# Side-chain substitutions in a minibinder against a leucine-rich repeat-containing protein

The target is a leucine-rich repeat-containing protein from Pseudomonadota.

Target sequence: MTELEQQYRQLSFDQRMEMALAADLEPCWRPFLVRDQHAQVKAYFSRRLDLQPDEVALLLADPNQTVRLNCAKRPDLTPEQVAACVNDRDPNLRYFVARNPLLSEDQREQLMDDEDELVRIAVRKGPKQRGTRARPGQAEMIR

Starting binder sequence: QRSEEIEAFIEFIIFAAEDEDFDEEFFEIFEQRLQRLGKKGEISSKEYQFVIKIMEEFKKKRKKR

A model of the two together, with the target as the first chain:
């Protein structure tokens, strides 16, 4: 139980950063990475495509806005998580959630009146399709 | 305190640029937002110039496409 914690604490900052994005990450390290004391390690971990729902919940609840930012774009947020991002004090999170396909119409209307000009621009651009590599015939939106 | 805000601005720009959201309107409004923060004393002159430099690098990348 404490042996893994002792081993993790011995890792350098650089080692933890490499581990956060490692393709061959051993699952035993994930609970430590998602709770790392350094915001940058958590922010790197948040960029993984294989995050589990409980890891997303922890990252979106992080007090540091940099850790929360990337998760606001995810297509698998709960309605409660989307609402939290819509009401986040950081306009940068509101910017990213404004482009999230999960945004409800009521939330869109709220953000169209947002105090921050970039958030209002994001809402006007509409949903950004996440994880879409261009499907044949959908490579670019014609304006 | 303010260091956290500048880190968030930097990460925000990087994430927005990775998603190719940067267009002329974005750059204009984001720059105005930075200028207001500078007038309020919420960012230093060095921090302002650093963020502007990052934005200019992303503008160059966008134009090369």
């Amino acid at each position: 139980m404490t042996e893994l914690e002792q081993q993790y604490r011995q890792l350098s900052f650089d080692q933890r950063m490499e581990m956060a994005l490692a393709a061959d990450l051993e699952p035993c390290w994930r609970p430590f990475l998602v709770r790392d004391q350094h915001a940058q390690v958590k922010a790197y971990f948040s960029r993984r495509l294989d995050l589990q729902p409980d890891e997303v919940a922890l990252l979106l609840a992080d007090p540091n806005q940099t850790v929360r930012l990337n998760c606001a774009k995810r297509p698998d947020l709960t309605p409660e998580q989307v609402a939290a991002c819509v009401n986040d004090r950081d306009p940068n999170l509101r910017y990213f959630v404004a482009r999230n396909p999960l945004l409800s119409e009521d939330q869109r209307e709220q953000l169209m009146d947002d105090e921050d000009e970039l958030v209002r621009i994001a809402v006007r651009k509409g949903p950004k399709q996440r994880g879409t590599r261009a499907r044949p015939g959908q490579a670019e939106m014609i304006r | 305190q303010r260091s956290e805000e500048i880190e968030a601005f930097i990460e925000f720009i990087i994430f927005a640029a990775e998603d190719e959201d940067f267009d002329e309107e974005f750059f204009e409004i984001f720059e105005q937002r930075l200028q207001r923060l500078g007038k309020k004393g919420e960012i230093s002159s060095k921090e302002y110039q650093f963020v502007i430099k990052i934005m200019e690098e992303f503008k160059k990348k966008r134009k090369k496409r």

All structures here are computer-generated models, and every effect on binding is predicted from them rather than measured.

## The two helices and their connecting loop

The first design carries R33H, in helix 2 of the binder, where the arginine hydrogen-bonds to target N92 and forms a salt bridge with target D116. Predicted affinity is lower than for the starting design. The variant cannot be placed reliably on the target, so its contacts are unknown. Histidine is shorter than arginine and mostly neutral, which probably makes it a poor partner for the aspartate.

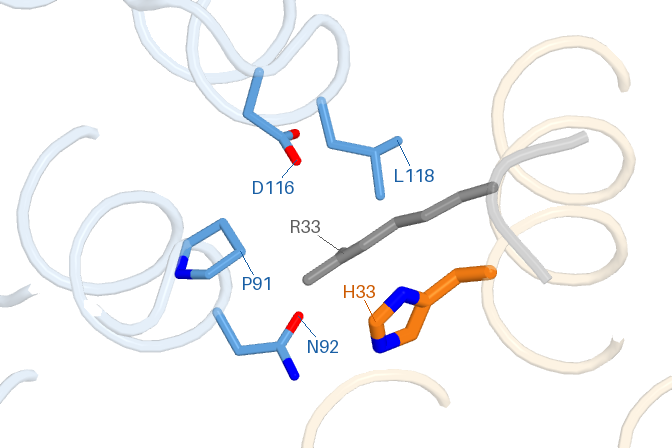
R33H near target P91, N92, D116 and L118, with the old side chain in gray, the new one in orange and target residues in blue. Only one of the repeated predictions is pictured each time, with dashes for its possible hydrogen bonds; the text counts only contacts that most of the models share.

F12Y alters a phenylalanine in helix 1 that rests against target N92, Y95, F96 and L118. This design is predicted to bind worse, and its position on the target is uncertain. Tyrosine adds only a hydroxyl, but a largely nonpolar site may offer that group neither room nor a hydrogen-bonding partner.

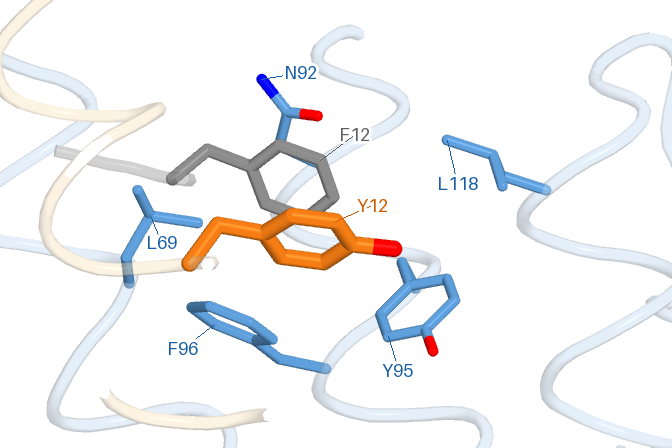
F12Y with target L69, N92, Y95, F96 and L118.

One helical turn along, F15W replaces the ring that lies against target L69, N70 and F96. The substitution is computed to be unfavorable. No dependable model of the complex emerges, although one plausible reading is that the larger indole does not fit where the phenyl ring sits.

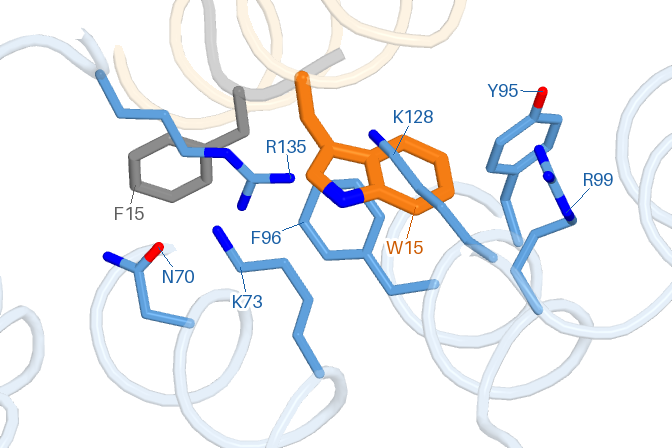
F15W among target residues including N70, K73, Y95 and F96.

F12W/D21Y changes both the ring beside target Y95 and F96 and an aspartate in the binder's loop. That aspartate forms salt bridges with target R99 and K128 and a backbone hydrogen bond with target K125. Predicted affinity is lower, again without a trustworthy arrangement of the two proteins. Extra bulk at position 12 or the loss of charge at position 21 could be responsible, and this design does not separate them.

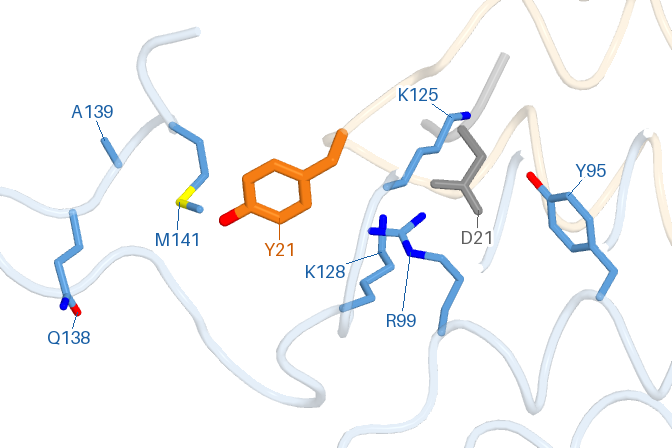
D21Y, with the variant laid onto the earlier design's pose, near target residues including Y95, R99, K125 and K128.

In helix 2, E25L replaces a glutamate that leans on target I121 and pairs with target R124. The design is predicted to bind worse, and no well-defined complex is obtained. Leucine could in principle pack against the isoleucine, but it cannot form the salt bridge, which suggests that charge matters here. The starting sequence remains the working design, the one on which further substitutions are made.

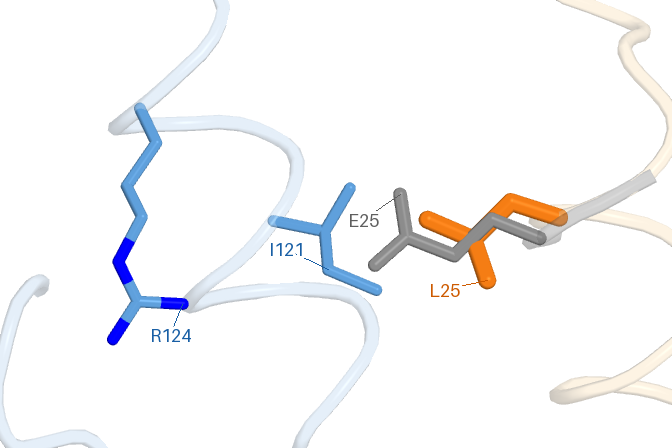
E25L beside target I121 and R124.

## The surface around target Q65, N92 and L118

A8R/F30V makes one substitution in each helix. Binder A8 touches target Q65, while binder F30 sits against target L118. Predicted affinity is much higher, and this becomes the working design. R8 keeps the contact with Q65 and adds a backbone hydrogen bond to it, and V30 still reaches L118. Elsewhere, binder F15 gains contact with target T66 and binder D19 with target F96, while binder E11 loses its packing on target T66 and binder R33 its hydrogen bond to target N92. A longer side chain at position 8 and a smaller one at position 30 may let the helices settle more comfortably, but neither substitution can be credited alone.

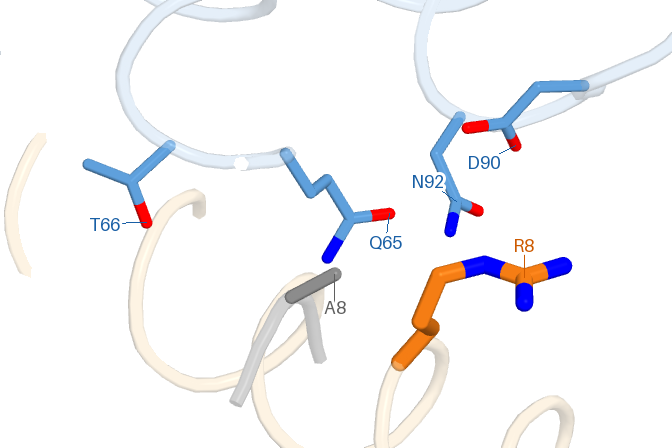
A8R with target Q65, T66, D90 and N92.

F12I exchanges the ring, which in the working design contacts target N92, Y95 and F96, for a branched aliphatic side chain. The result is computed to be strongly unfavorable. I12 touches the same residues, but binder R8 moves from target Q65 to target N92, and binder D19 loses contact with target F96. Hydrophobicity alone is evidently insufficient. Taken with the tyrosine result, this suggests that the site favors the size and flat shape of an unsubstituted phenyl ring.

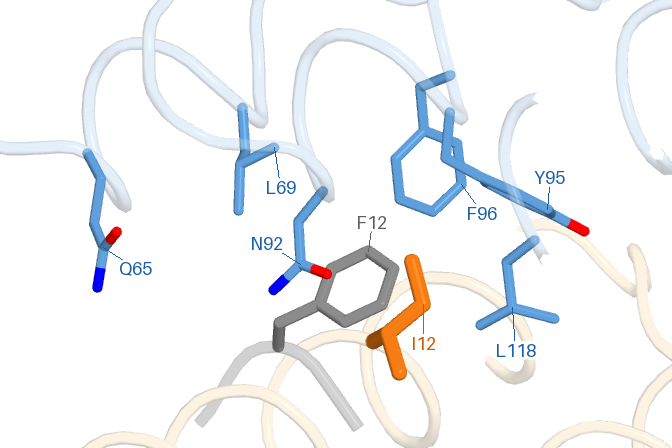
F12I with target Q65, L69, N92, Y95, F96 and L118.

F9Y/R33K alters two binder residues that both lie against target L118, with R33 also paired to target D116. This design is predicted to bind much worse. K33 retains both contacts, whereas Y9 leaves L118 and only grazes target N92. The binder shifts on the target, and although its R8 gains a salt bridge with target D90, its E25 separates from target R124 and its F26 from target I121. The added hydroxyl or the loss of arginine's broad guanidinium group might each displace helix 2, and their effects cannot be told apart.

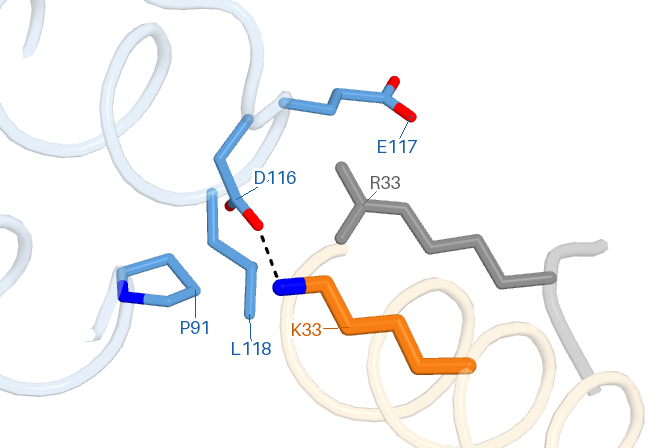
R33K with target P91, D116, E117 and L118.

## The loop and the target's basic patch

D21E lengthens the acidic loop residue by one methylene. In the working design, the aspartate packs against and hydrogen-bonds to target Y95, and forms salt bridges with target R99 and K125. Predicted affinity is higher, so E21 joins R8 and V30 in the working design. The glutamate keeps those partners, adds packing against target F96 and a salt bridge with target K128, and makes a backbone hydrogen bond to K125. Its longer reach probably lets the carboxylate engage more of the basic patch while its methylenes lie against the aromatic rings.

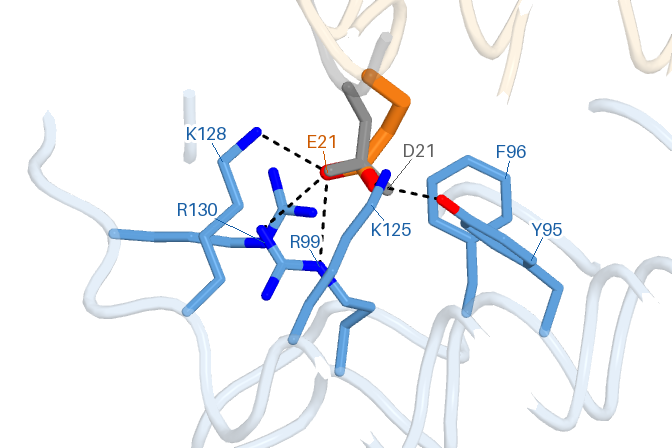
D21E with target Y95, F96, R99, K125, K128 and R130.

F9L/E21Q replaces that glutamate with its neutral amide, together with a helix 1 phenylalanine that now only brushes target N92 and L118. The pair is computed to be highly unfavorable. Q21 stays against target Y95 and F96 but forms no salt bridges, and L9 has no lasting contact with the target. Binder F26 and V30 lose their packing on target I121 and L118, respectively, and binder R8 approaches both the acidic D90 and the like-charged R68 of the target. Loss of the loop's charge is a likely contributor, though the substitution at position 9 may share responsibility.

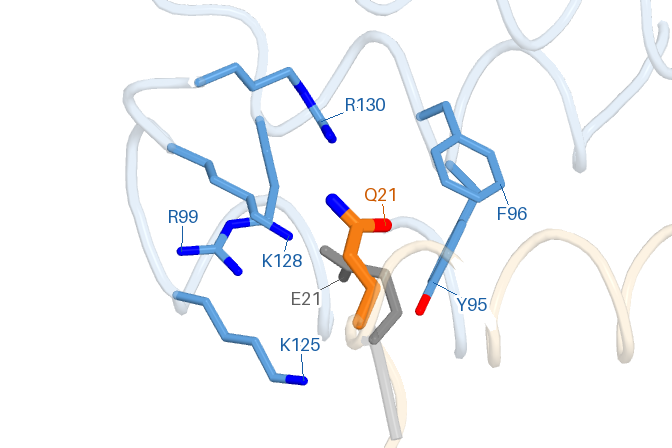
E21Q with target Y95, F96, R99, K125, K128 and R130.

## The packing faces of the helices

I29A shortens a helix 2 side chain that contacts target E117, L118 and I121. The design is predicted to bind better, and A29 is carried forward in the working design. Alanine still touches the same residues, and new packing appears between binder F9 and target L118, binder Q32 and target E117, and binder R33 and target P91. The salt bridge from binder E21 to target K125 is lost. The small side chain may allow helix 2 to sit closer to the target, and alanine also favors helical structure more than isoleucine does.

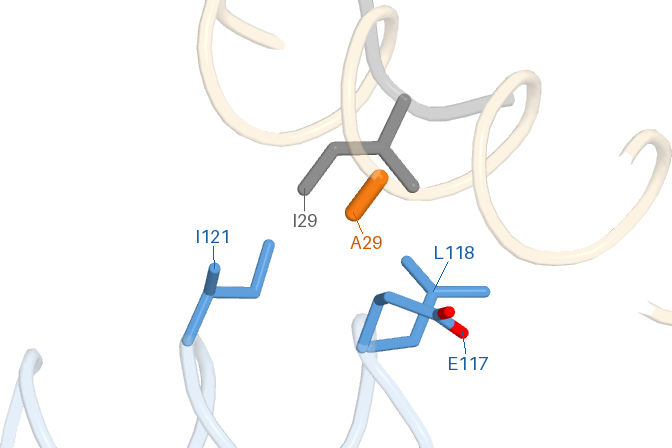
I29A against target E117, L118 and I121.

F15S removes a ring that now spans target T66, L69, N70, K73 and F96. Predicted affinity is lower. Serine hydrogen-bonds to K73 and still touches F96, and binder E21 regains its salt bridge with target K125, but the packing on T66, L69 and N70 disappears. The polar gains apparently do not repay the lost surface. Since tryptophan is also disfavored, phenylalanine seems well matched to the available space.

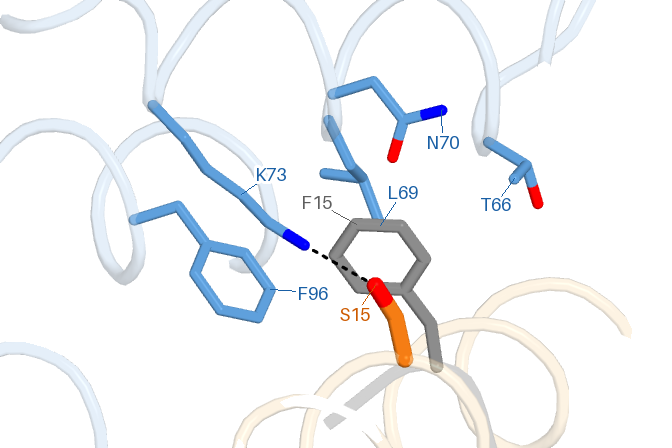
F15S with target T66, L69, N70, K73 and F96.

## The edges of the interface

K39S lies farther along helix 2, where the lysine makes no persistent contact with the target. Predicted affinity is essentially unchanged, and the working design keeps K39. Serine makes no steady contact either, as is consistent with a position outside the interface.

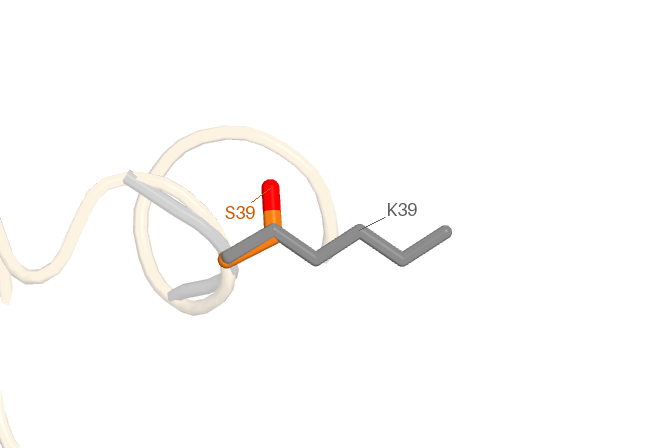
K39S, with no target residue close enough to be drawn.

R8N replaces the binder arginine that packs against target Q65 and forms a backbone hydrogen bond with it. The substitution is computed to be about neutral, and R8 is retained. Asparagine preserves both interactions, so neither the positive charge nor the full length of arginine appears necessary here.

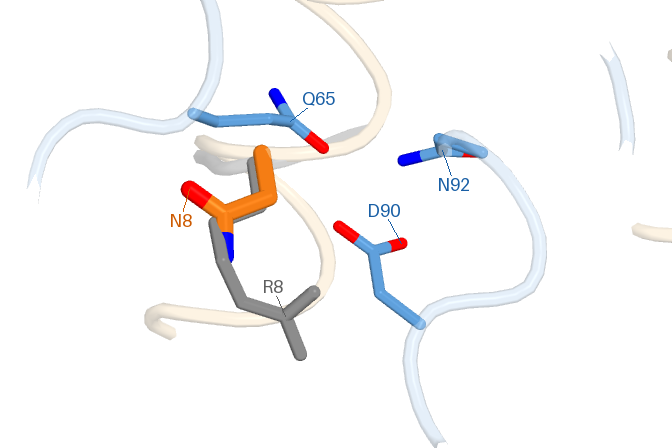
R8N with target Q65, D90 and N92.

R8Q/R36N changes the same contact with target Q65 and also removes a helix 2 arginine that forms salt bridges with target D116 and E117. This design is predicted to bind far worse. Q8 keeps the interactions with Q65, but N36 no longer engages the target. Packing is also lost between binder F9 and target L118, binder A29 and target I121, and binder Q32 and target E117. Because position 8 tolerates a similar amide, the loss of R36 is the likelier cause, although it is not tested alone.

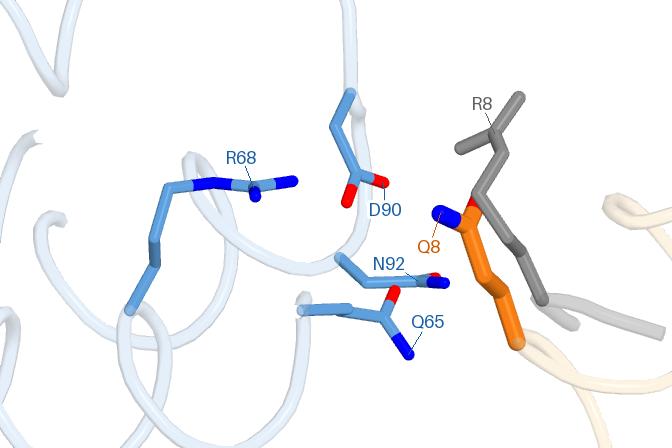
R8Q with target Q65, R68, D90 and N92.

E11A/F15S trims neighboring side chains on helix 1. Binder E11 hydrogen-bonds to target Q65 and T66, and binder F15 covers the surface from target T66 to F96. Predicted affinity is lower. A11 makes only glancing contact with Q65 and T66, while S15 again hydrogen-bonds to target K73 and touches F96. F15S is unfavorable by itself, so the result says little about the value of E11.

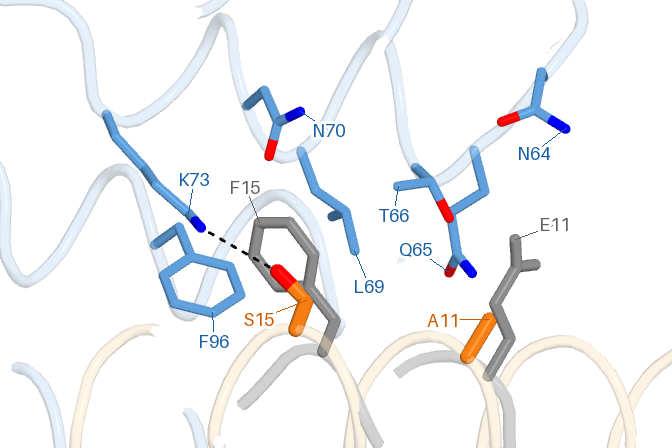
E11A/F15S near target residues including Q65, T66, L69, K73 and F96.

## What the target asks of a binder

The best design overall carries A8R/D21E/I29A/F30V. It is predicted to bind far better than the starting design, and its interface is modelled with confidence.

Final binder sequence: QRSEEIERFIEFIIFAAEDEEFDEEFFEAVEQRLQRLGKKGEISSKEYQFVIKIMEEFKKKRKKR

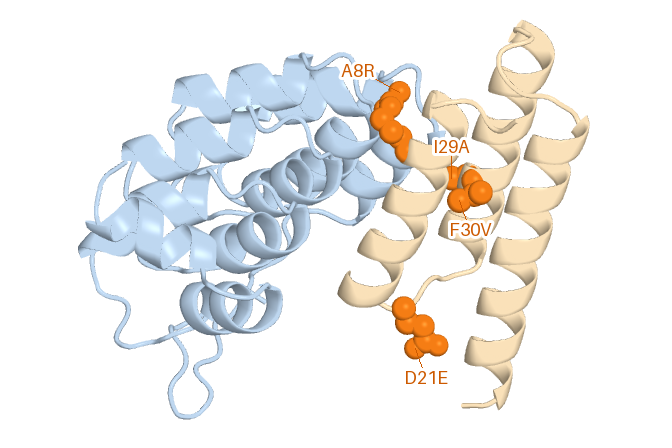
The whole final complex, with the target in pale blue, the binder in pale orange and side chains that differ from the start as orange spheres.

The predictions favor phenylalanine at binder positions 12 and 15, covering the surface around target L69, Y95 and F96. Binder F9 and F26 extend the packing toward target L118, although neither is varied alone. Next to target L118 and I121, smaller nonpolar side chains are preferred: alanine at position 29 and, with the caveat that it arrives alongside A8R, valine at position 30.

Around this core, the predictions favor complementary charges. An acidic binder loop faces target R99, K125 and K128, with glutamate preferred to aspartate at position 21. In the final model the neighboring E20 makes those salt bridges, so the exact pairing is uncertain. Binder D19 and D23 also meet basic target residues, and binder E25 pairs with target R124. Arginines at binder positions 33 and 36 face the acidic patch of target D116 and E117. Position 8 accepts arginine or asparagine, and position 39 accepts lysine or serine.

The predictions disfavor enlarging, shrinking or hydroxylating the central phenylalanines where this is tried, as well as removing charges that face oppositely charged parts of the target. A new hydrogen bond or salt bridge is not by itself a sign of improvement, particularly when it comes at the cost of packing.